# An antibody Fv against RibT

The starting design was an antibody Fv modelled against the protein RibT. Its light-chain CDR-L1 lay across the target's N-terminal strand and a neighboring helix, while its heavy-chain loops gathered around the loop following that helix.

Target sequence: MLIRYKKSFEKIAMGLLSFMPNEKDLKQLQQTIKDYETDTDRQLFLWKEDEDIVGAIGVEKKDSEVEIRHISVNPSHRHQGIGKQMMDALKHLFKTQVLVPNELTQSFFERCQGQQDQDISYNN

Starting design: VH: EVQLVESGGGLVQPGGSLRLSCAASGFTFSKWAMNWVRQAPGKGLEWVGQIYSKYLGGTTHYAESVKGRFTISRDDSKNSLYLQMNSLKTEDTAVYYCARLGTFLDDLDYWGQGTTVTVSS VL: DIVMTQTPLSLSVTPGQPASISCKSSQSVTLFEDFNFLNWVLQKPGQSPQRLIYEADERASGVPDRFSGSGSGTDFTLKISRVEAEDVGVYYCMQSYKGYTFGQGTKLEIK

Here is the predicted structure of the unmutated complex.
């Protein structure tokens, strides 16, 4: 299920965000988390399966659109449709706004709008 | 400055029809969902219905008490929301407000001043 | 329909004293244990309604910090730590989880 990011989840959230292509530098990850903590237009959500946090989805509210800036699923939990489930849950929270990807989330977003989630490999 | 201004209220006999308008300004109207809420004299607030943006299919939803009699529409080129009320009943007598749906968890973030509809013989 | 029940329906308070309003829903209005589709609306005498609290506990812009909301699931509370003369009006809770329903309203008056 989708939950709000909280400071107590900082380490697991940084781990999940580190799978994003632009989040490989520790200093950059720290700044990204700080932005989600301090910018009222940016919200970070986490995906909880049982007692494990295995996904993250981060957004920026831009007037009439909600831009998906980050989306990541723990490699150990891929092939379970978690990406699509996070997207569907997010739509229930932003029912009256259009969700849009950015350049880094475009491919994931397009696959979630299609048939089903595909395995995403982050070969670093 | 988000502003919502209702108009078109008045006195009408039971079985009659009336069309309300809500003029919007201060935001990109075409991208926002809109609501009608009413308040009978001396009573509480009652949700009437909503319309989504055209980017989400322009879907409408109605309270059971008005379904089949009331129609919500919008004209994005005029930044205007409408409520067409047909087959009016005395229990439809109320102040009618338009309200904007918020982006997160569907709150009603801005309200108009209201327009009064009186259904009486 | 989700029925919203407010208590009390009327409240008379000496200025400077606290006030508390209960709102109970017939079904949970909390999604994923953390997202509360519960709102408070204030209608001052002769005025249109205005947003007061959203997400159960978030104050709308311009709302003083003497107003606070709390609760989850089916039980929600609005508190005013020190009532002022300008707080007079009718307070409504509203759920936005499934359809839209308002409580009956609580009229706040100064004693």
């Amino acid at each position: 299920m989708l939950i709000r990011y909280k400071k107590s989840f900082e380490k697991i959230a940084m781990g999940l965000l580190s799978f994003m292509p632009n989040e490989k530098d520790l200093k950059q990850l720290q700044q990204t988390i700080k932005d989600y903590e301090t910018d009222t237009d940016r919200q970070l959500f986490l995906w909880k399966e049982d007692e494990d946090i295995v996904g993250a989805i981060g957004v920026e509210k831009k007037d009439s659109e909600v831009e998906i800036r980050h989306i990541s699923v723990n490699p150990s939990h891929r092939h379970q449709g978690i990406g699509k489930q996070m997207m569907d849950a997010l739509k229930h929270l932003f029912k009256t706004q259009v969700l849009v990807p950015n350049e880094l989330t475009q491919s994931f977003f397009e696959r979630c709008q299609g048939q089903q989630d595909q395995d995403i490999s982050y070969n670093n | 400055e988000v502003q919502l201004v209702e108009s078109g209220g008045g006195l009408v006999q039971p079985g009659g029809s009336l069309r309300l308008s809500c003029a919007a300004s201060g935001f990109t109207f075409s991208k926002w969902a809109m609501n009608w809420v009413r308040q009978a004299p001396g009573k509480g607030l009652e949700w009437v219905g909503q319309i989504y943006s055209k980017y989400l299919g322009g879907t409408t939803h109605y309270a059971e008490s008005v379904k089949g009699r009331f129609t919500i529409s919008r004209d994005d080129s005029k930044n205007s929301l409408y409520l067409q009320m047909n087959s009016l009943k005395t229990e439809d007598t109320a102040v009618y407000y338009c309200a904007r749906l918020g982006t997160f968890l569907d709150d009603l973030d801005y309200w108009g001043q209201g327009t009064t509809v009186t259904v009486s013989s | 329909d989700i029925v919203m029940t407010q208590t009390p329906l009327s409240l008379s308070v000496t200025p400077g004293q606290p006030a508390s309003i209960s709102c109970k829903s017939s079904q949970s209005v909390t999604l994923f244990e953390d997202f509360n589709f519960l709102n408070w609306v204030l209608q001052k005498p002769g005025q249109s309604p205005q947003r007061l609290i959203y997400e159960a506990d978030e104050r709308a812009s311009g709302v003083p910090d003497r107003f606070s909301g709390s609760g989850s699931g089916t039980d929600f509370t609005l508190k005013i730590s020190r009532v002022e003369a300008e707080d007079v009006g009718v307070y409504y809770c509203m759920q936005s989880y499934k359809g839209y329903t308002f409580g009956q309203g609580t009229k706040l008056e100064i004693k």

Structures and outcomes alike were computed rather than measured, each effect being inferred from how a structure predictor scored one interface against another. Each candidate carried one mutation of the incumbent, the best design up to that point. Numbering is sequential along each chain, and residues not marked heavy-chain or light-chain belong to RibT.

## CDR-H3 and the target's N-terminus

The first candidate, with tyrosine in place of heavy-chain Thr103, was predicted to leave binding about unchanged. Threonine had rested against Gln97. The larger ring kept that contact, reached Lys61, Asp63, Ser64 and Phe94, and hydrogen-bonded to the backbone of Asp63 and Ser64. The extra contacts brought no evident advantage, and threonine stayed.

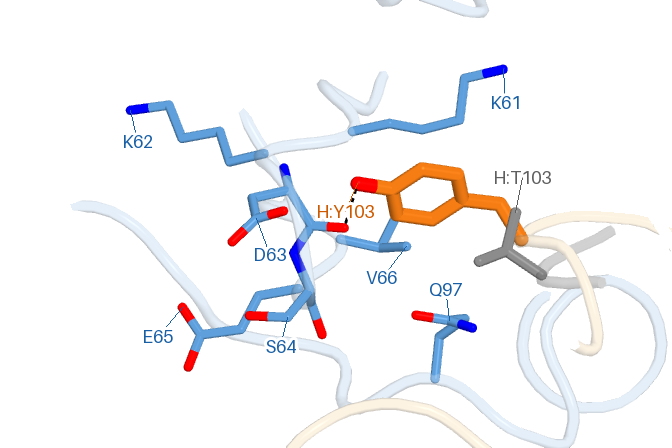
Tyrosine (new, orange) in place of heavy-chain Thr103 (old, gray), with target residues including Lys61, Asp63, Ser64 and Gln97 in blue. These views use one predicted model apiece and draw its polar contacts as dashes; a bond that most other predictions lack is treated as absent in the text.

Valine in place of light-chain Phe32 was computed to be highly unfavorable. The phenyl ring had touched Met1 and Leu2 on the strand and Ala89 on the helix, whereas the mutant could not be placed reliably on the target. Valine was probably too short to span these hydrophobic groups.

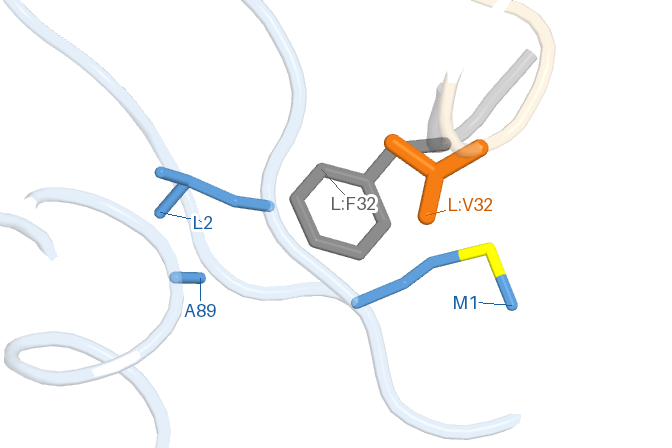
Valine in place of light-chain Phe32, with the target's Met1, Leu2 and Ala89.

## CDR-H3 along Lys95 and Thr96

With leucine in place of heavy-chain Gly102, the design was inferior by the score. Glycine had formed a backbone hydrogen bond to Thr96, but leucine found no consistent partner. Light-chain Asp34 also lost a backbone hydrogen bond to Arg4, although new contacts appeared elsewhere. The loop may depend on glycine's small size or backbone freedom.

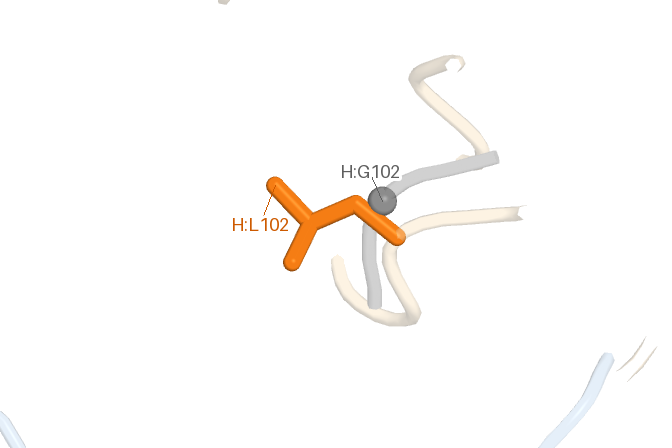
Leucine in place of heavy-chain Gly102, with no target residue near enough to be shown.

Tyrosine in place of heavy-chain Asp106 was predicted to weaken binding severely. Aspartate had formed a salt bridge with Lys95, and the mutant yielded no trustworthy model of the complex. The rigid ring may have fitted poorly here, so the lost charge was not necessarily the cause.

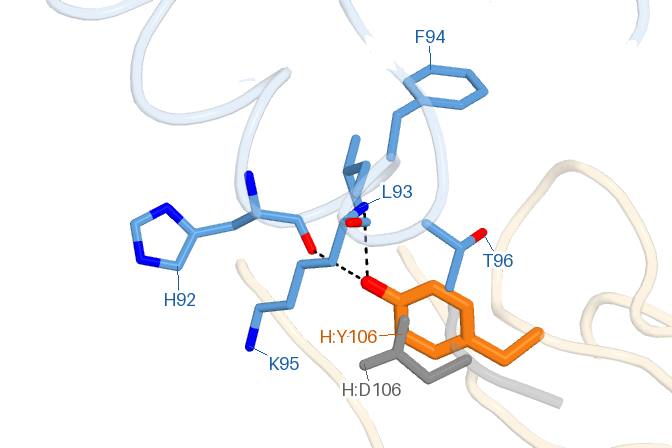
Tyrosine in place of heavy-chain Asp106, with the target's His92 through Thr96.

Phenylalanine in place of heavy-chain Leu101 scored about level with the incumbent and was not kept. Leucine had touched Thr96, and the ring reached Lys95 as well. New backbone hydrogen bonds formed to Ser64 and Gln97, but heavy-chain Leu105 lost its packing and hydrogen bond with Leu93. The gains and losses plausibly cancelled.

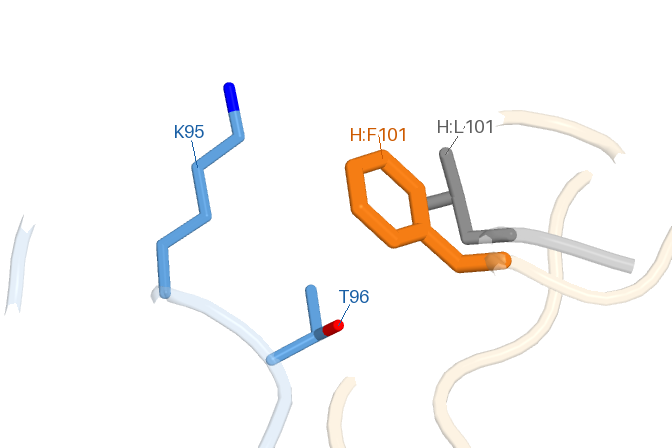
Phenylalanine in place of heavy-chain Leu101, with the target's Lys95 and Thr96.

Arginine in place of heavy-chain Asp106 was computed to be roughly neutral, leaving the starting design as incumbent. The salt bridge to Lys95 gave way to a close pairing of positive charges, and light-chain Asp34 lost its salt bridge to Arg4. However, arginine hydrogen-bonded to the His92 backbone and leaned on Thr96. A flexible polar side chain could apparently compensate where tyrosine could not.

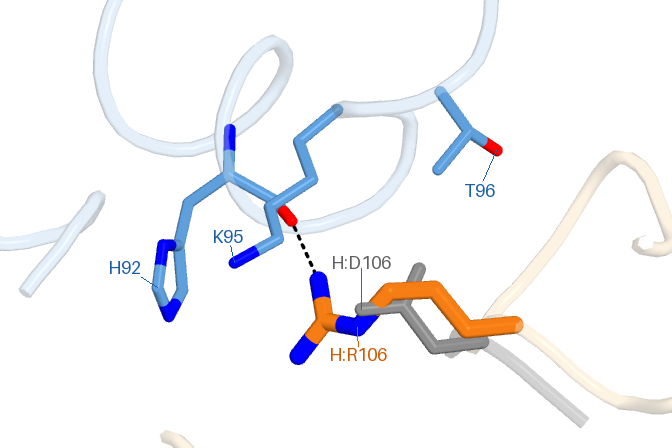
Arginine in place of heavy-chain Asp106, with the target's His92, Lys95 and Thr96.

## CDR-L1 at the helix

Tyrosine in place of light-chain Leu31 was predicted to strengthen binding, and this candidate became the incumbent. Leucine had only grazed His92 and Leu93, whereas tyrosine lay against both and against Ala89. Nearby, light-chain Phe32 gained contact with Trp47 and light-chain Phe35 with Leu2. The broad ring probably covered the helix face better and helped seat the whole loop.

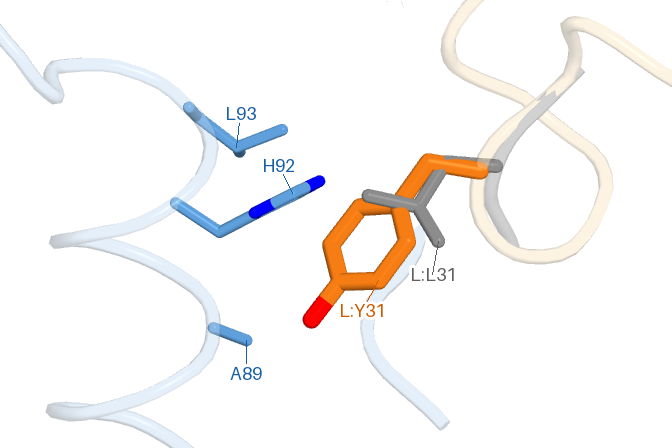
Tyrosine in place of light-chain Leu31, with the target's Ala89, His92 and Leu93.

## CDR-H2 at the loop after the helix

Aspartate in place of heavy-chain Leu56 proved inferior by the score. Leucine had covered Thr96, Gln97 and Val98. Aspartate retained only Thr96 while adding a salt bridge to Lys91. That ion pair seemingly did not repay the lost packing and the cost of stripping water from a carboxylate.

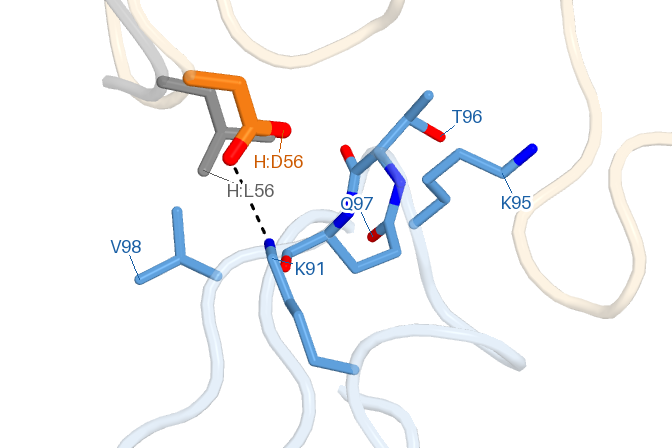
Aspartate in place of heavy-chain Leu56, with the target's Lys91 and Lys95 through Val98.

## The surface around Phe45 and Leu93

A large loss of binding was predicted for valine in place of light-chain Phe35. The ring had contacted Leu2, Ile3, Arg4, Phe45 and Leu93, bridging strands and helix. With valine, no dependable binding arrangement emerged, perhaps because too much of this largely nonpolar site was left empty.

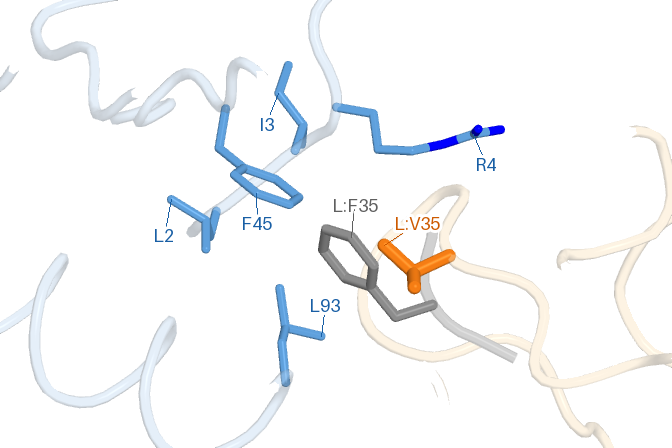
Valine in place of light-chain Phe35, with the target's Leu2, Ile3, Arg4, Phe45 and Leu93.

Isoleucine in place of light-chain Phe35 was also far inferior by the score, and the Fv's placement was again uncertain. Although larger than valine, isoleucine is likewise branched near the backbone. Hydrophobicity alone therefore seemed insufficient without the reach and flat face of the ring.

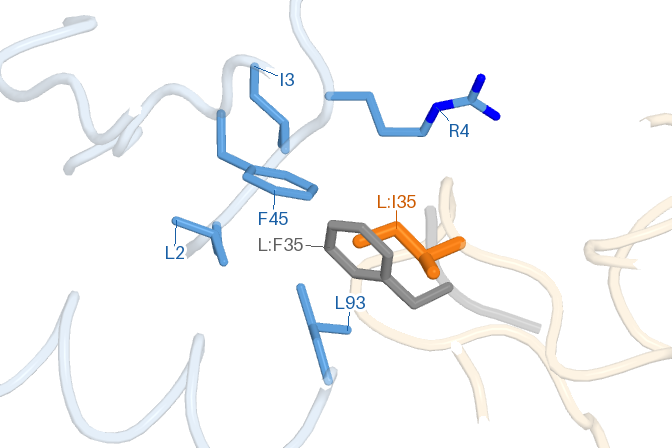
Isoleucine in place of light-chain Phe35, with the target's Leu2, Ile3, Arg4, Phe45 and Leu93.

Asparagine in place of heavy-chain Phe104 was computed to be favorable and was carried forward. Packing against Phe45, Leu93 and Phe94 was exchanged for a hydrogen bond to Lys61. Heavy-chain Trp32 now met Asp63 and Ser64, and the heavy-chain Gly102 backbone bonded to Gln97, while some other contacts lapsed, including that of heavy-chain Ala33 with Thr96. The smaller polar residue may have let the heavy-chain loops settle more comfortably.

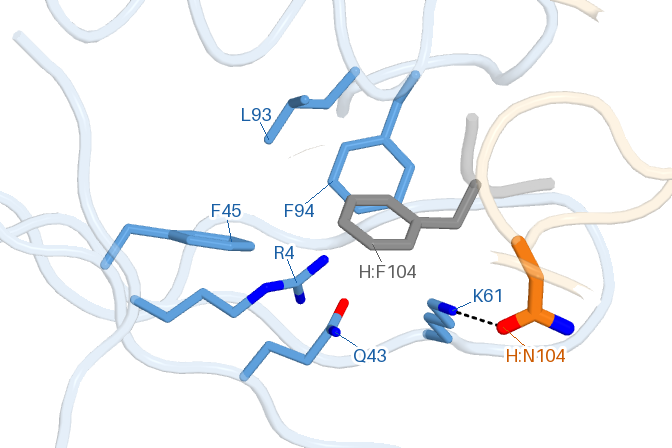
Asparagine in place of heavy-chain Phe104, with target residues including Phe45, Lys61, Leu93 and Phe94.

## The base of CDR-H3

The candidate with threonine in place of heavy-chain Leu101 was superior by the score and took over as incumbent. Both side chains touched Thr96. Heavy-chain Ala33 regained its contact with Thr96, while heavy-chain Gly102 lost its bond to Gln97. Since phenylalanine had offered no gain here, a compact residue may have allowed a closer fit, though the contacts explain little of the improvement.

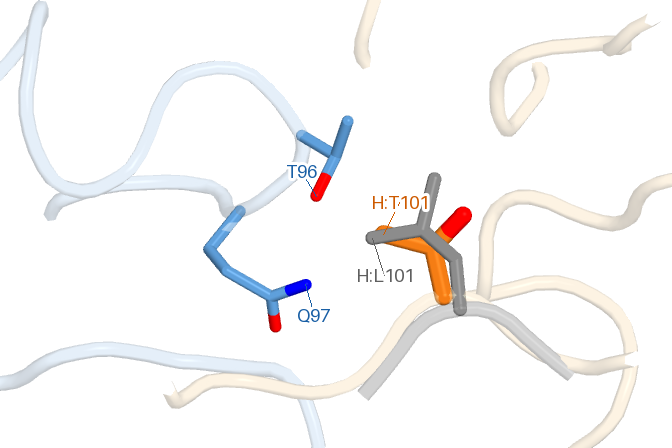
Threonine in place of heavy-chain Leu101, with the target's Thr96 and Gln97.

## CDR-L1 beside Arg4

Glutamate in place of light-chain Asp34 made little difference to predicted binding, and aspartate was retained. Both acids packed against Arg4 and hydrogen-bonded with it. The longer one also reached Ile3, but light-chain Glu33 lost touch with Met1, in what looked like an even trade.

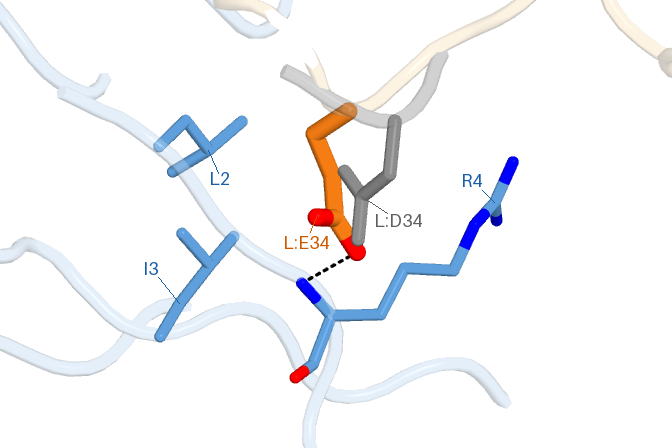
Glutamate in place of light-chain Asp34, with the target's Leu2, Ile3 and Arg4.

Glutamate in place of light-chain Phe35 was computed to be strongly unfavorable. It still touched Arg4 and Leu93 and formed a salt bridge with Arg4, but gave up Leu2, Ile3 and Phe45. Light-chain Phe37 also parted from His92. As with valine and isoleucine, the missing ring was the likely cause, and neither the ion pair nor new hydrogen bonds elsewhere made up for it.

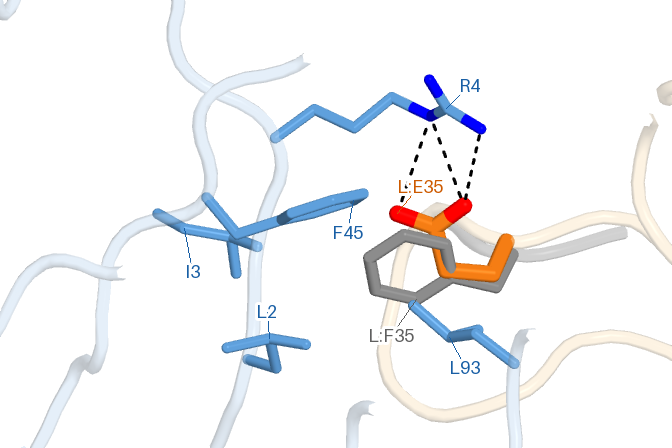
Glutamate in place of light-chain Phe35, with the target's Leu2, Ile3, Arg4, Phe45 and Leu93.

## The whole interface

The best design combined light-chain Tyr31 with heavy-chain Asn104 and Thr101. It was far superior to the starting design by the score, and its interface was predicted with confidence.

Final design: VH: EVQLVESGGGLVQPGGSLRLSCAASGFTFSKWAMNWVRQAPGKGLEWVGQIYSKYLGGTTHYAESVKGRFTISRDDSKNSLYLQMNSLKTEDTAVYYCARTGTNLDDLDYWGQGTTVTVSS VL: DIVMTQTPLSLSVTPGQPASISCKSSQSVTYFEDFNFLNWVLQKPGQSPQRLIYEADERASGVPDRFSGSGSGTDFTLKISRVEAEDVGVYYCMQSYKGYTFGQGTKLEIK

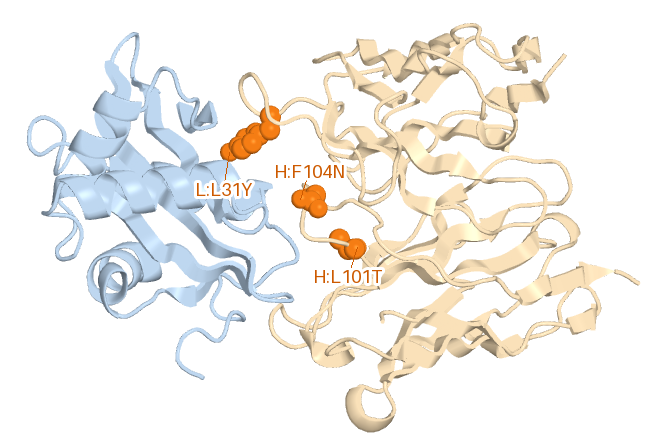
The final complex, with RibT in pale blue, the Fv in pale orange and the mutated side chains as orange spheres.

Against RibT, the predictions favor an aromatic CDR-L1: light-chain Tyr31 on the helix, light-chain Phe32 at the N-terminus and light-chain Phe35 against Ile3, Phe45 and Leu93. Either acidic residue suits light-chain position 34 beside Arg4. On the heavy chain, they favor nonpolar leucine at 56, compact threonine at 101, glycine at 102 and a small hydrogen-bonding residue, asparagine, at 104. Heavy-chain position 106 accepts aspartate or arginine, and extra aromatic bulk at heavy-chain 101 or 103 offers no clear benefit.

The changes to avoid, on these predictions, are removing the rings at light-chain 32 and 35, adding bulk at heavy-chain 102, placing tyrosine at heavy-chain 106, and trading nonpolar packing for a salt bridge at heavy-chain 56 or light-chain 35.